User: How does a small helical binder grip a site where greasy side chains lie among charged ones? The target is an RNA polymerase sigma-70 region 2 domain-containing protein from Streptomycetaceae.

Target sequence: MNIMTDSLGAGRSVPVAKKQTGIADLQSQYEGKVLALVVRDLAPVDPKAGEGIVMELVTRVWGMAERHAATAGRTTWAHLSWFAHHVVANRQQTAGC

Starting 70-residue minibinder: MSRLDRREAFLRIYRIFRRAADSGYDEDEVQKLVDRFFKKTRSIFDPDELEFFVRAVMESFRRARERRRQ

Structure prediction before any mutation:
């Protein structure tokens, strides 16, 4: 029972059509709430942020959610909320010096 | 029905709010716009999701007014 990288391509451990069930279902359920958290947290940091910036940050939240689900098997609302705070805080930090 | 259509609809609400705020609408006027849109879209969106979004937009407006430069 080894972690063998050599046969990963042949193993295809389950290329099921359900790879998006976690993320697609989460997006169907929480898309507006994630967008809302980003909008709310961004307002005091960058009150002139346009839709482009908002969408960039929301896209990062969903990228983080997908990576987390791939590692931990699922992502919850608590994780999404944390990711939303994180992406906004990260943006403020890069401007802070 | 589509997830992409729902995302775009929420962004359109945000855009309407931003335009009203930039045009000098007061909080009551913005609230009325949001309430009117909320009533028209309740059957299209999950009500909890829509209410959460509307509250966040109104909070964003209030915080922006408190920090607005004179």
């Amino acid at each position: 029972m080894n972690i063998m990288t050599d046969s990963l391509g042949a193993g295809r451990s389950v290329p099921v059509a359900k790879k998006q069930t976690g993320i697609a279902d989460l997006q169907s359920q929480y898309e507006g709430k994630v967008l809302a958290l980003v909008v709310r947290d961004l307002a005091p940091v960058d009150p002139k942020a346009g839709e482009g910036i908002v969408m960039e940050l929301v896209t990062r939240v969903w990228g983080m959610a997908e990576r987390h689900a791939a590692t931990a098997g699922r992502t919850t609302w608590a994780h999404l909320s944390w990711f939303a705070h994180h992406v906004v805080a990260n943006r403020q930090q890069t401007a802070g010096c | 029905m589509s997830r992409l259509d729902r995302r775009e609809a929420f962004l359109r609400i945000y855009r309407i709010f931003r335009r009203a705020a930039d045009s000098g609408y007061d909080e009551d006027e913005v609230q009325k716009l949001v309430d009117r849109f909320f009533k028209k879209t309740r059957s299209i969106f999950d009500p909890d999701e829509l209410e959460f979004f509307v509250r966040a937009v109104m909070e964003s407006f209030r915080r922006a007014r408190e920090r607005r430069r004179q």

Advisor: It has to cover nonpolar surface without burying charges unpaired. The target's mostly helical site offers Leu35, Ala36, Val39 and Met55 alongside Glu31, Lys33, Arg40 and Glu51, and the binder meets it with helices 1 and 3. Every structure and effect on binding here comes from computation, with nothing measured. Each mutant is compared with the incumbent, the best binder so far.

User: What do F37L and A56V do together? Phe37 in helix 2 has no steady target contact, while Ala56 in helix 3 touches the target's Ala36.

Advisor: This mutant is predicted to bind far better and becomes the incumbent. Val56 reaches the target's Arg40 as well as Ala36, while Leu37 stays off the interface. Elsewhere, binder Arg7 gains a hydrogen bond to target Thr59, and binder Glu59 and Arg67 lose their contacts. Valine plausibly fills space that alanine leaves, but neither mutation can be credited alone.

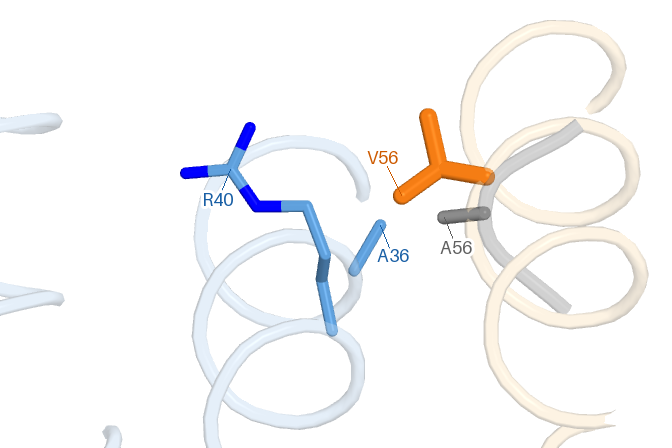
A56V beside target Ala36 and Arg40, with the old side chain gray, the new one orange and target residues blue. Only one of the repeated predictions is pictured each time, with dashes for its possible hydrogen bonds; the text counts only contacts that most of the models share.

User: And F53M? Phe53 in helix 3 lies against the target's Gly32, Leu35 and Ala36.

Advisor: Predicted binding is greatly reduced, and no reliable pose emerges. Glycine and alanine leave a shallow surface that probably suits a flat ring better than flexible methionine.

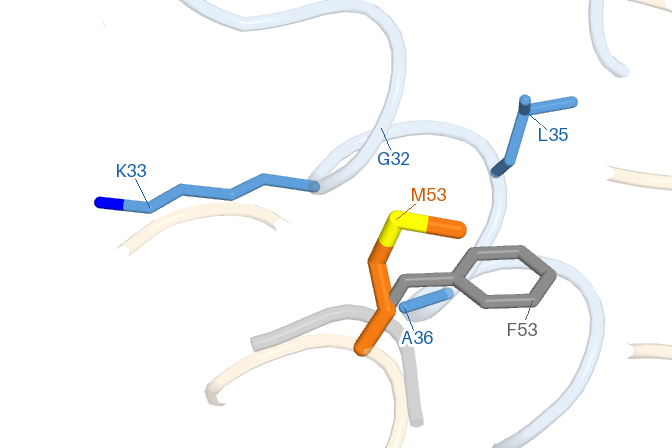
F53M with target Gly32, Lys33, Leu35 and Ala36.

User: What about F17Y, in helix 1, where Phe17 makes no steady contact with the target?

Advisor: It underperforms badly in silico, and its placement becomes uncertain. Target contacts don't explain this; the hydroxyl may disturb the binder's own packing.

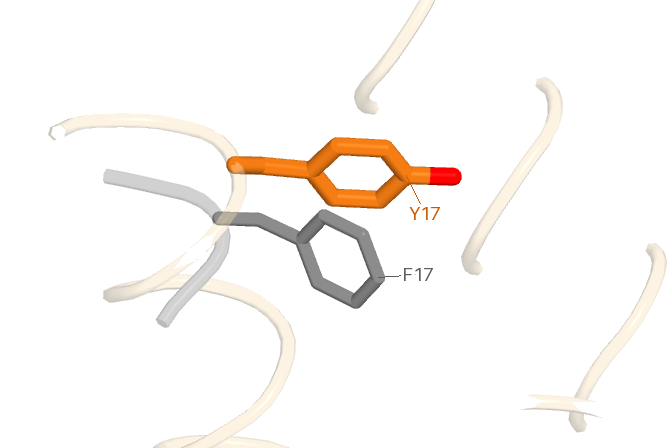
F17Y, with no target residue close enough to show.

User: Suppose Y14V comes with S60Q. Tyr14 in helix 1 touches the target's Val39, Glu51 and Val54 and hydrogen-bonds to the Ala49 backbone. Ser60 in helix 3 only grazes target Arg40 and Ala43.

Advisor: The pair is predicted to bind much worse. Val14 keeps only Val39, Gln60 just brushes Val39 and Ala43, and binder Arg6, Arg15 and Arg18 lose packing. Valine seems too short to span the tyrosine's patch, though glutamine may share the blame.

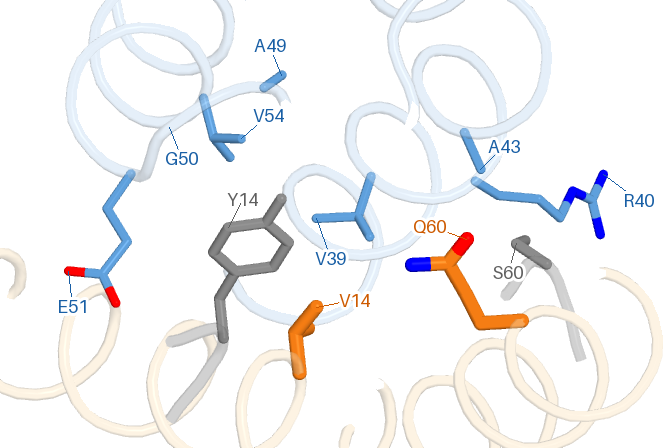
Y14V and S60Q with target residues including Val39, Ala43, Glu51 and Val54.

User: How does I13F fare? Ile13 in helix 1 has no steady target contact.

Advisor: Predicted binding is improved, so Phe13 joins the incumbent. It makes no steady contact either, but binder Asp48 gains a salt bridge to target Lys33, while binder Ala64 leaves target Ala43. The effect looks indirect, perhaps a change in how the binder's helices sit together.

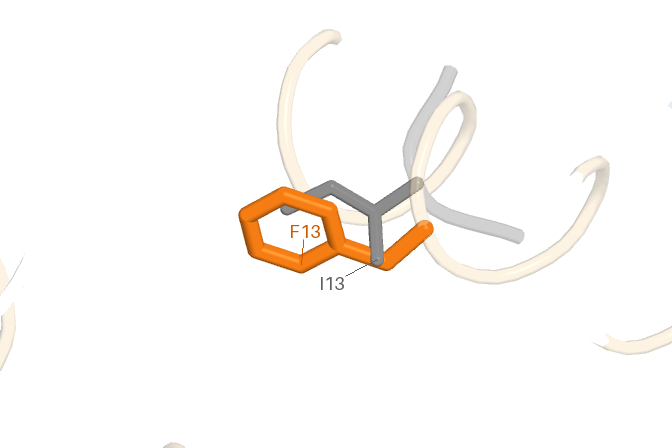
I13F, with no target residue within drawing range.

User: Take F10K with E49S. Phe10 in helix 1 rests on the target's Gly32. Glu49 in helix 3 touches Gly32 too, and hydrogen-bonds to the backbone there and at Glu31.

Advisor: Together they are predicted to be severely damaging, with no dependable pose. Lysine puts a charge where a ring covers glycine, and serine is probably too short for those hydrogen bonds. Either could be responsible.

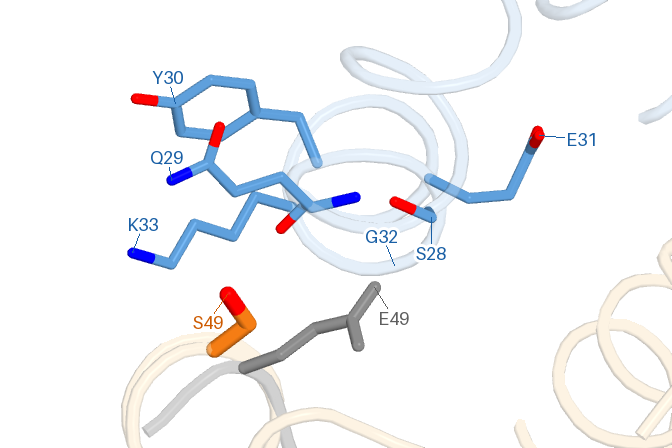
E49S, overlaid on the incumbent's pose, near target Glu31, Gly32 and Lys33.

User: What if F10H replaces the ring on target Gly32 with another ring?

Advisor: The mutant is predicted to bind far worse and cannot be placed with confidence. Histidine is smaller and more polar, so being aromatic is apparently not enough.

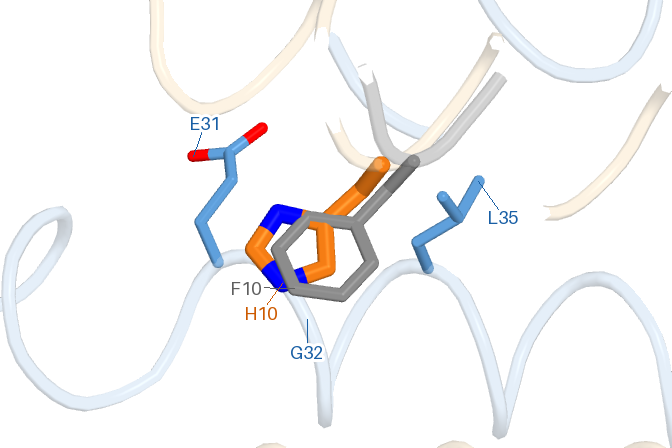
F10H with target Glu31, Gly32 and Leu35.

User: And D5E with R42P? Neither Asp5 in helix 1 nor Arg42 in helix 2 steadily touches the target.

Advisor: Predicted binding is essentially unchanged, and the incumbent stays. Both new residues remain off the interface, which may explain the tolerance, although binder Arg18 loses a salt bridge to target Glu51 and binder Phe52 loses contact with target Trp77.

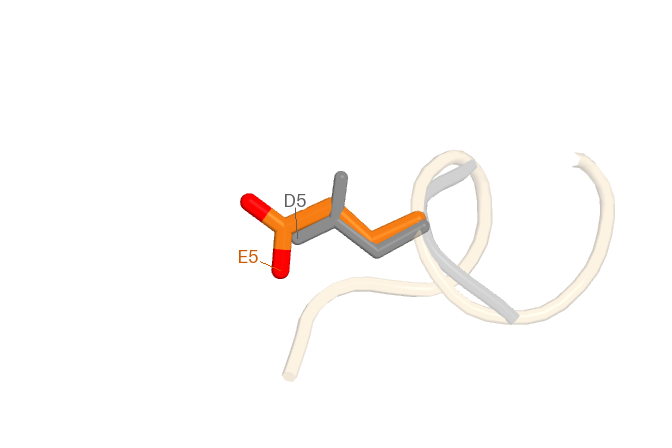
D5E, with no target residue near enough to appear.

User: What does F10K do alone, in place of the phenylalanine on target Gly32?

Advisor: It heavily underperforms in silico, without a trustworthy pose, so it does harm even with Glu49 intact. Both lysine and histidine suggest that this spot needs a large nonpolar cover.

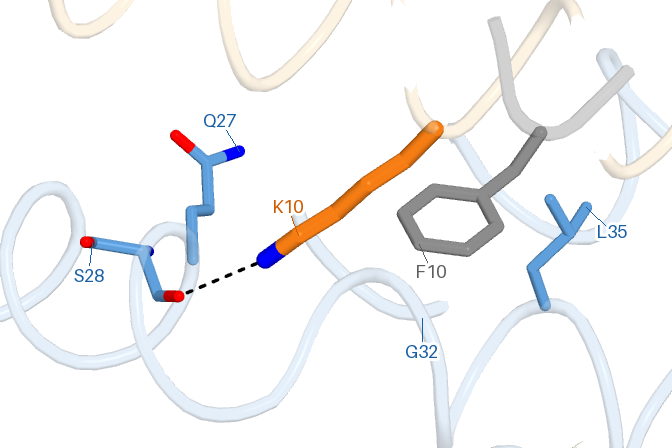
F10K with target Gln27, Ser28, Gly32 and Leu35.

User: Then F10K with Y14F? Phe10 covers target Gly32, and Tyr14 spans Val39, Glu51 and Val54 while bonding to the Ala49 backbone.

Advisor: Predicted binding is again sharply reduced, and the pose is unresolved. F10K alone does as much, so this says little about Phe14.

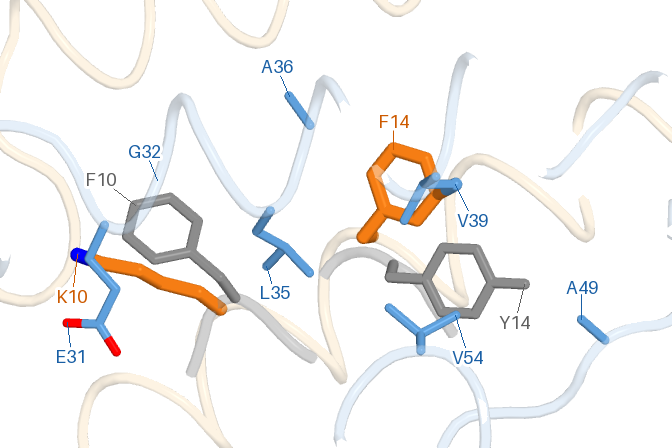
Y14F and F10K with target residues including Gly32, Val39, Ala49 and Val54.

User: So what about Y14F alone, removing the hydroxyl from the residue that bonds to target Ala49?

Advisor: It is predicted to be tolerated, with no clear gain, so the incumbent keeps Tyr14. Phe14 still touches the target's Val39, Glu51 and Val54 and adds Gly50. The hydrogen bond goes, as does binder Arg18's salt bridge to Glu51. In this background, ring packing seems sufficient.

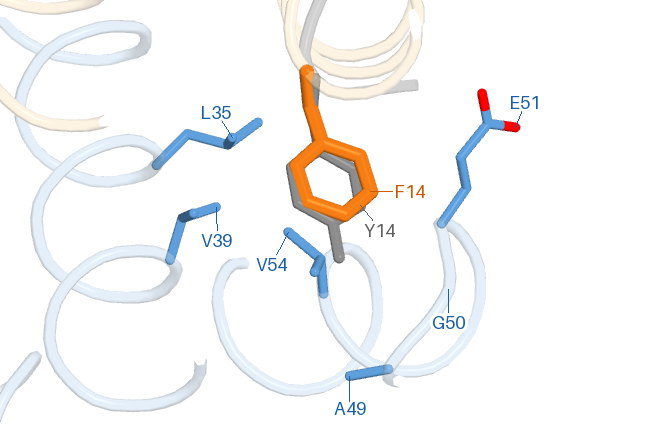
Y14F with target Val39, Ala49, Gly50, Glu51 and Val54.

User: What happens with R7F? Arg7 in helix 1 lies along the target's Glu31, Met55 and Val58, with a salt bridge to Glu31 and a hydrogen bond to Thr59.

Advisor: This mutant outperforms the incumbent in silico and replaces it. Phe7 gives up the polar bonds but keeps that packing and adds target Leu35, while binder Arg3 takes over the salt bridge to Glu31. The ring likely suits this largely nonpolar patch, with a neighbor now pairing the acid.

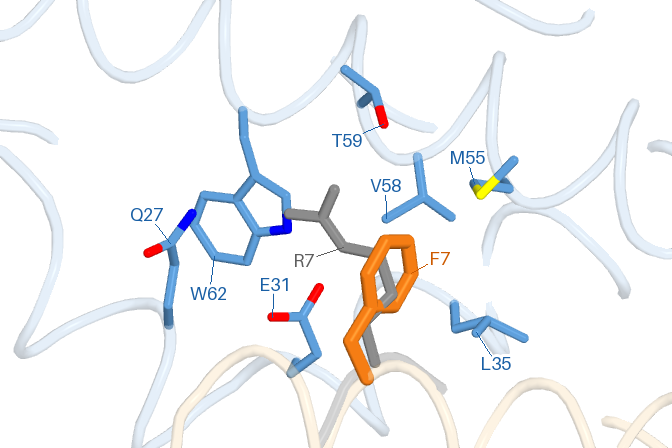
R7F with target residues including Glu31, Leu35, Met55, Val58 and Thr59.

User: How does Y14F behave with Phe7 present? Tyr14 still touches target Val39, Glu51 and Val54 and bonds to Ala49.

Advisor: Here it is predicted to bind far worse. Phe14 holds only Val39, binder Leu11 loses target Val54, and binder Arg18 loses target Lys48. The hydroxyl may anchor this end of the helix once Arg7's polar bonds are gone. A mutation's predicted effect can depend on its background.

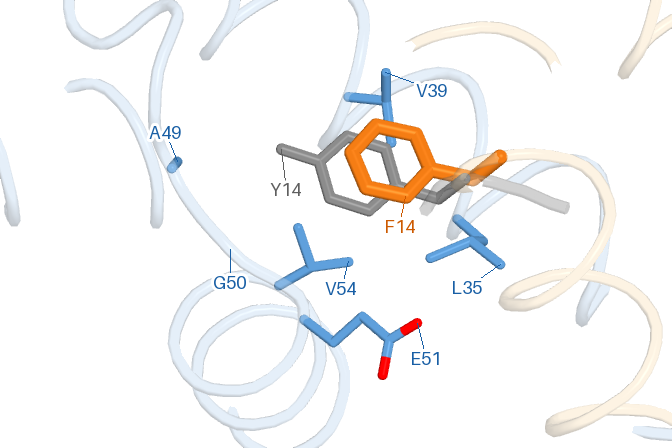
Y14F with target Leu35, Val39, Ala49, Glu51 and Val54.

User: And F17Y in this incumbent, where Phe17 still lacks a steady target contact?

Advisor: Once more it is predicted to be highly damaging, leaving no convincing pose. The repeat fits a role within the binder's fold, though the contacts cannot confirm it.

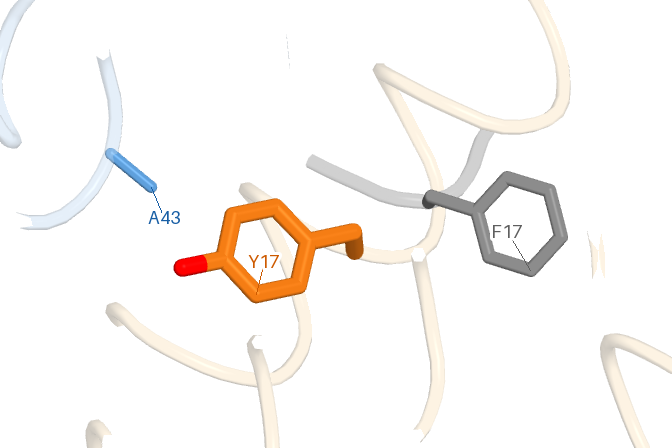
F17Y near target Ala43.

User: What about R3A? Arg3 in helix 1 touches the target's Gln27 and pairs with Glu31.

Advisor: Predicted binding is drastically reduced, and the docking becomes unreliable. Alanine can supply neither reach nor charge, so Glu31 may be left unpaired beside Phe7.

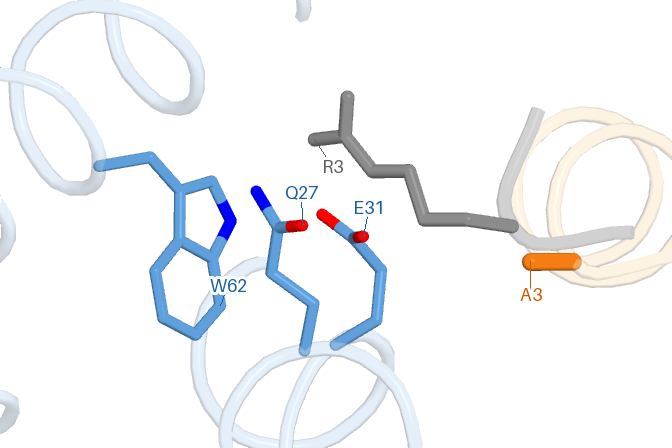
R3A, overlaid on the incumbent's pose, with target Gln27, Glu31 and Trp62.

User: Consider F17Y with R18K. Phe17 has no steady target contact, while Arg18 in helix 1 touches target Lys48 and hydrogen-bonds to the Ala49 backbone.

Advisor: The combination underperforms by a wide margin in silico, with no settled pose. F17Y does that by itself, so the lysine's effect is unknown.

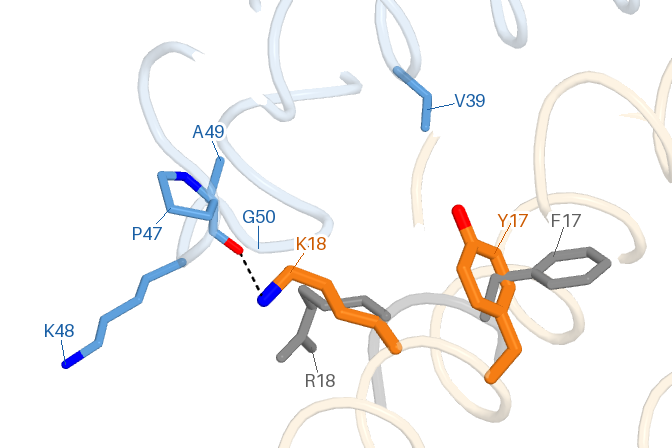
R18K and F17Y with target Val39, Pro47, Lys48, Ala49 and Gly50.

User: And V56F, where Val56 sits against target Ala36 and Arg40?

Advisor: It is predicted to bind much worse, and no credible pose is found. Alanine and valine both fit here, so the ring probably crowds the target helix.

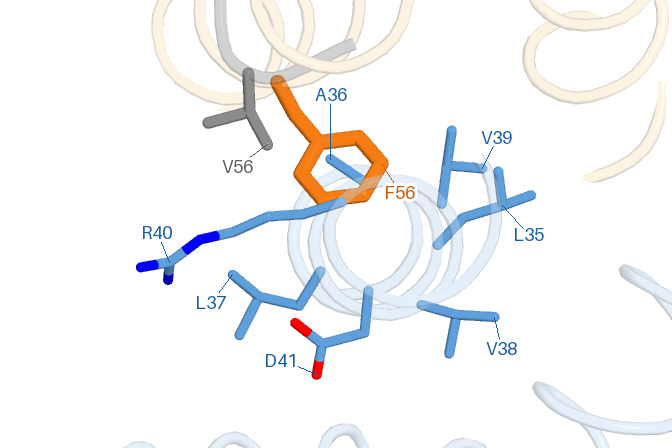
V56F, overlaid on the incumbent's pose, with target residues including Ala36, Val39 and Arg40.

User: Which design is best overall?

Advisor: The one carrying R7F, I13F, F37L and A56V, which has a confidently modelled interface and is predicted to bind far better than the start.

Its sequence: MSRLDRFEAFLRFYRIFRRAADSGYDEDEVQKLVDRLFKKTRSIFDPDELEFFVRVVMESFRRARERRRQ

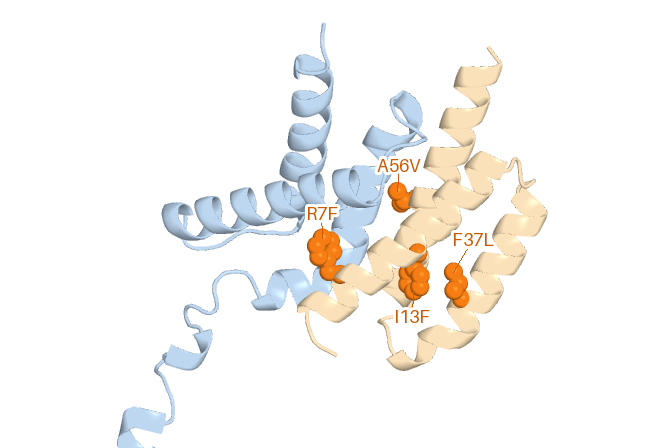
The whole final complex, with the target pale blue, the binder pale orange and side chains that differ from the start as orange spheres.

User: What does this target want from a binder?

Advisor: The predictions favor a nonpolar center with polar anchors around it. Binder Phe10 and Phe53 cover the target's Gly32, with Phe53 extending over Leu35 and Ala36, and Phe7 covers Leu35, Met55 and Val58. Position 56 suits a compact side chain such as valine against Ala36 and Arg40. Position 14 needs a ring across Val39, Glu51 and Val54, preferably tyrosine for its bond to the Ala49 backbone, and position 3 favors arginine to pair with Glu31. Binder Leu11 and Phe52 add packing, and Asp48 pairs with target Lys33, though none of these is tested by mutation.

Away from the interface, the predictions favor phenylalanine at binder positions 13 and 17. They disfavor polar or charged residues at 10, methionine at 53, a bulky ring at 56, alanine at 3, tyrosine at 17, and loss of the Tyr14 hydroxyl once Phe7 is present.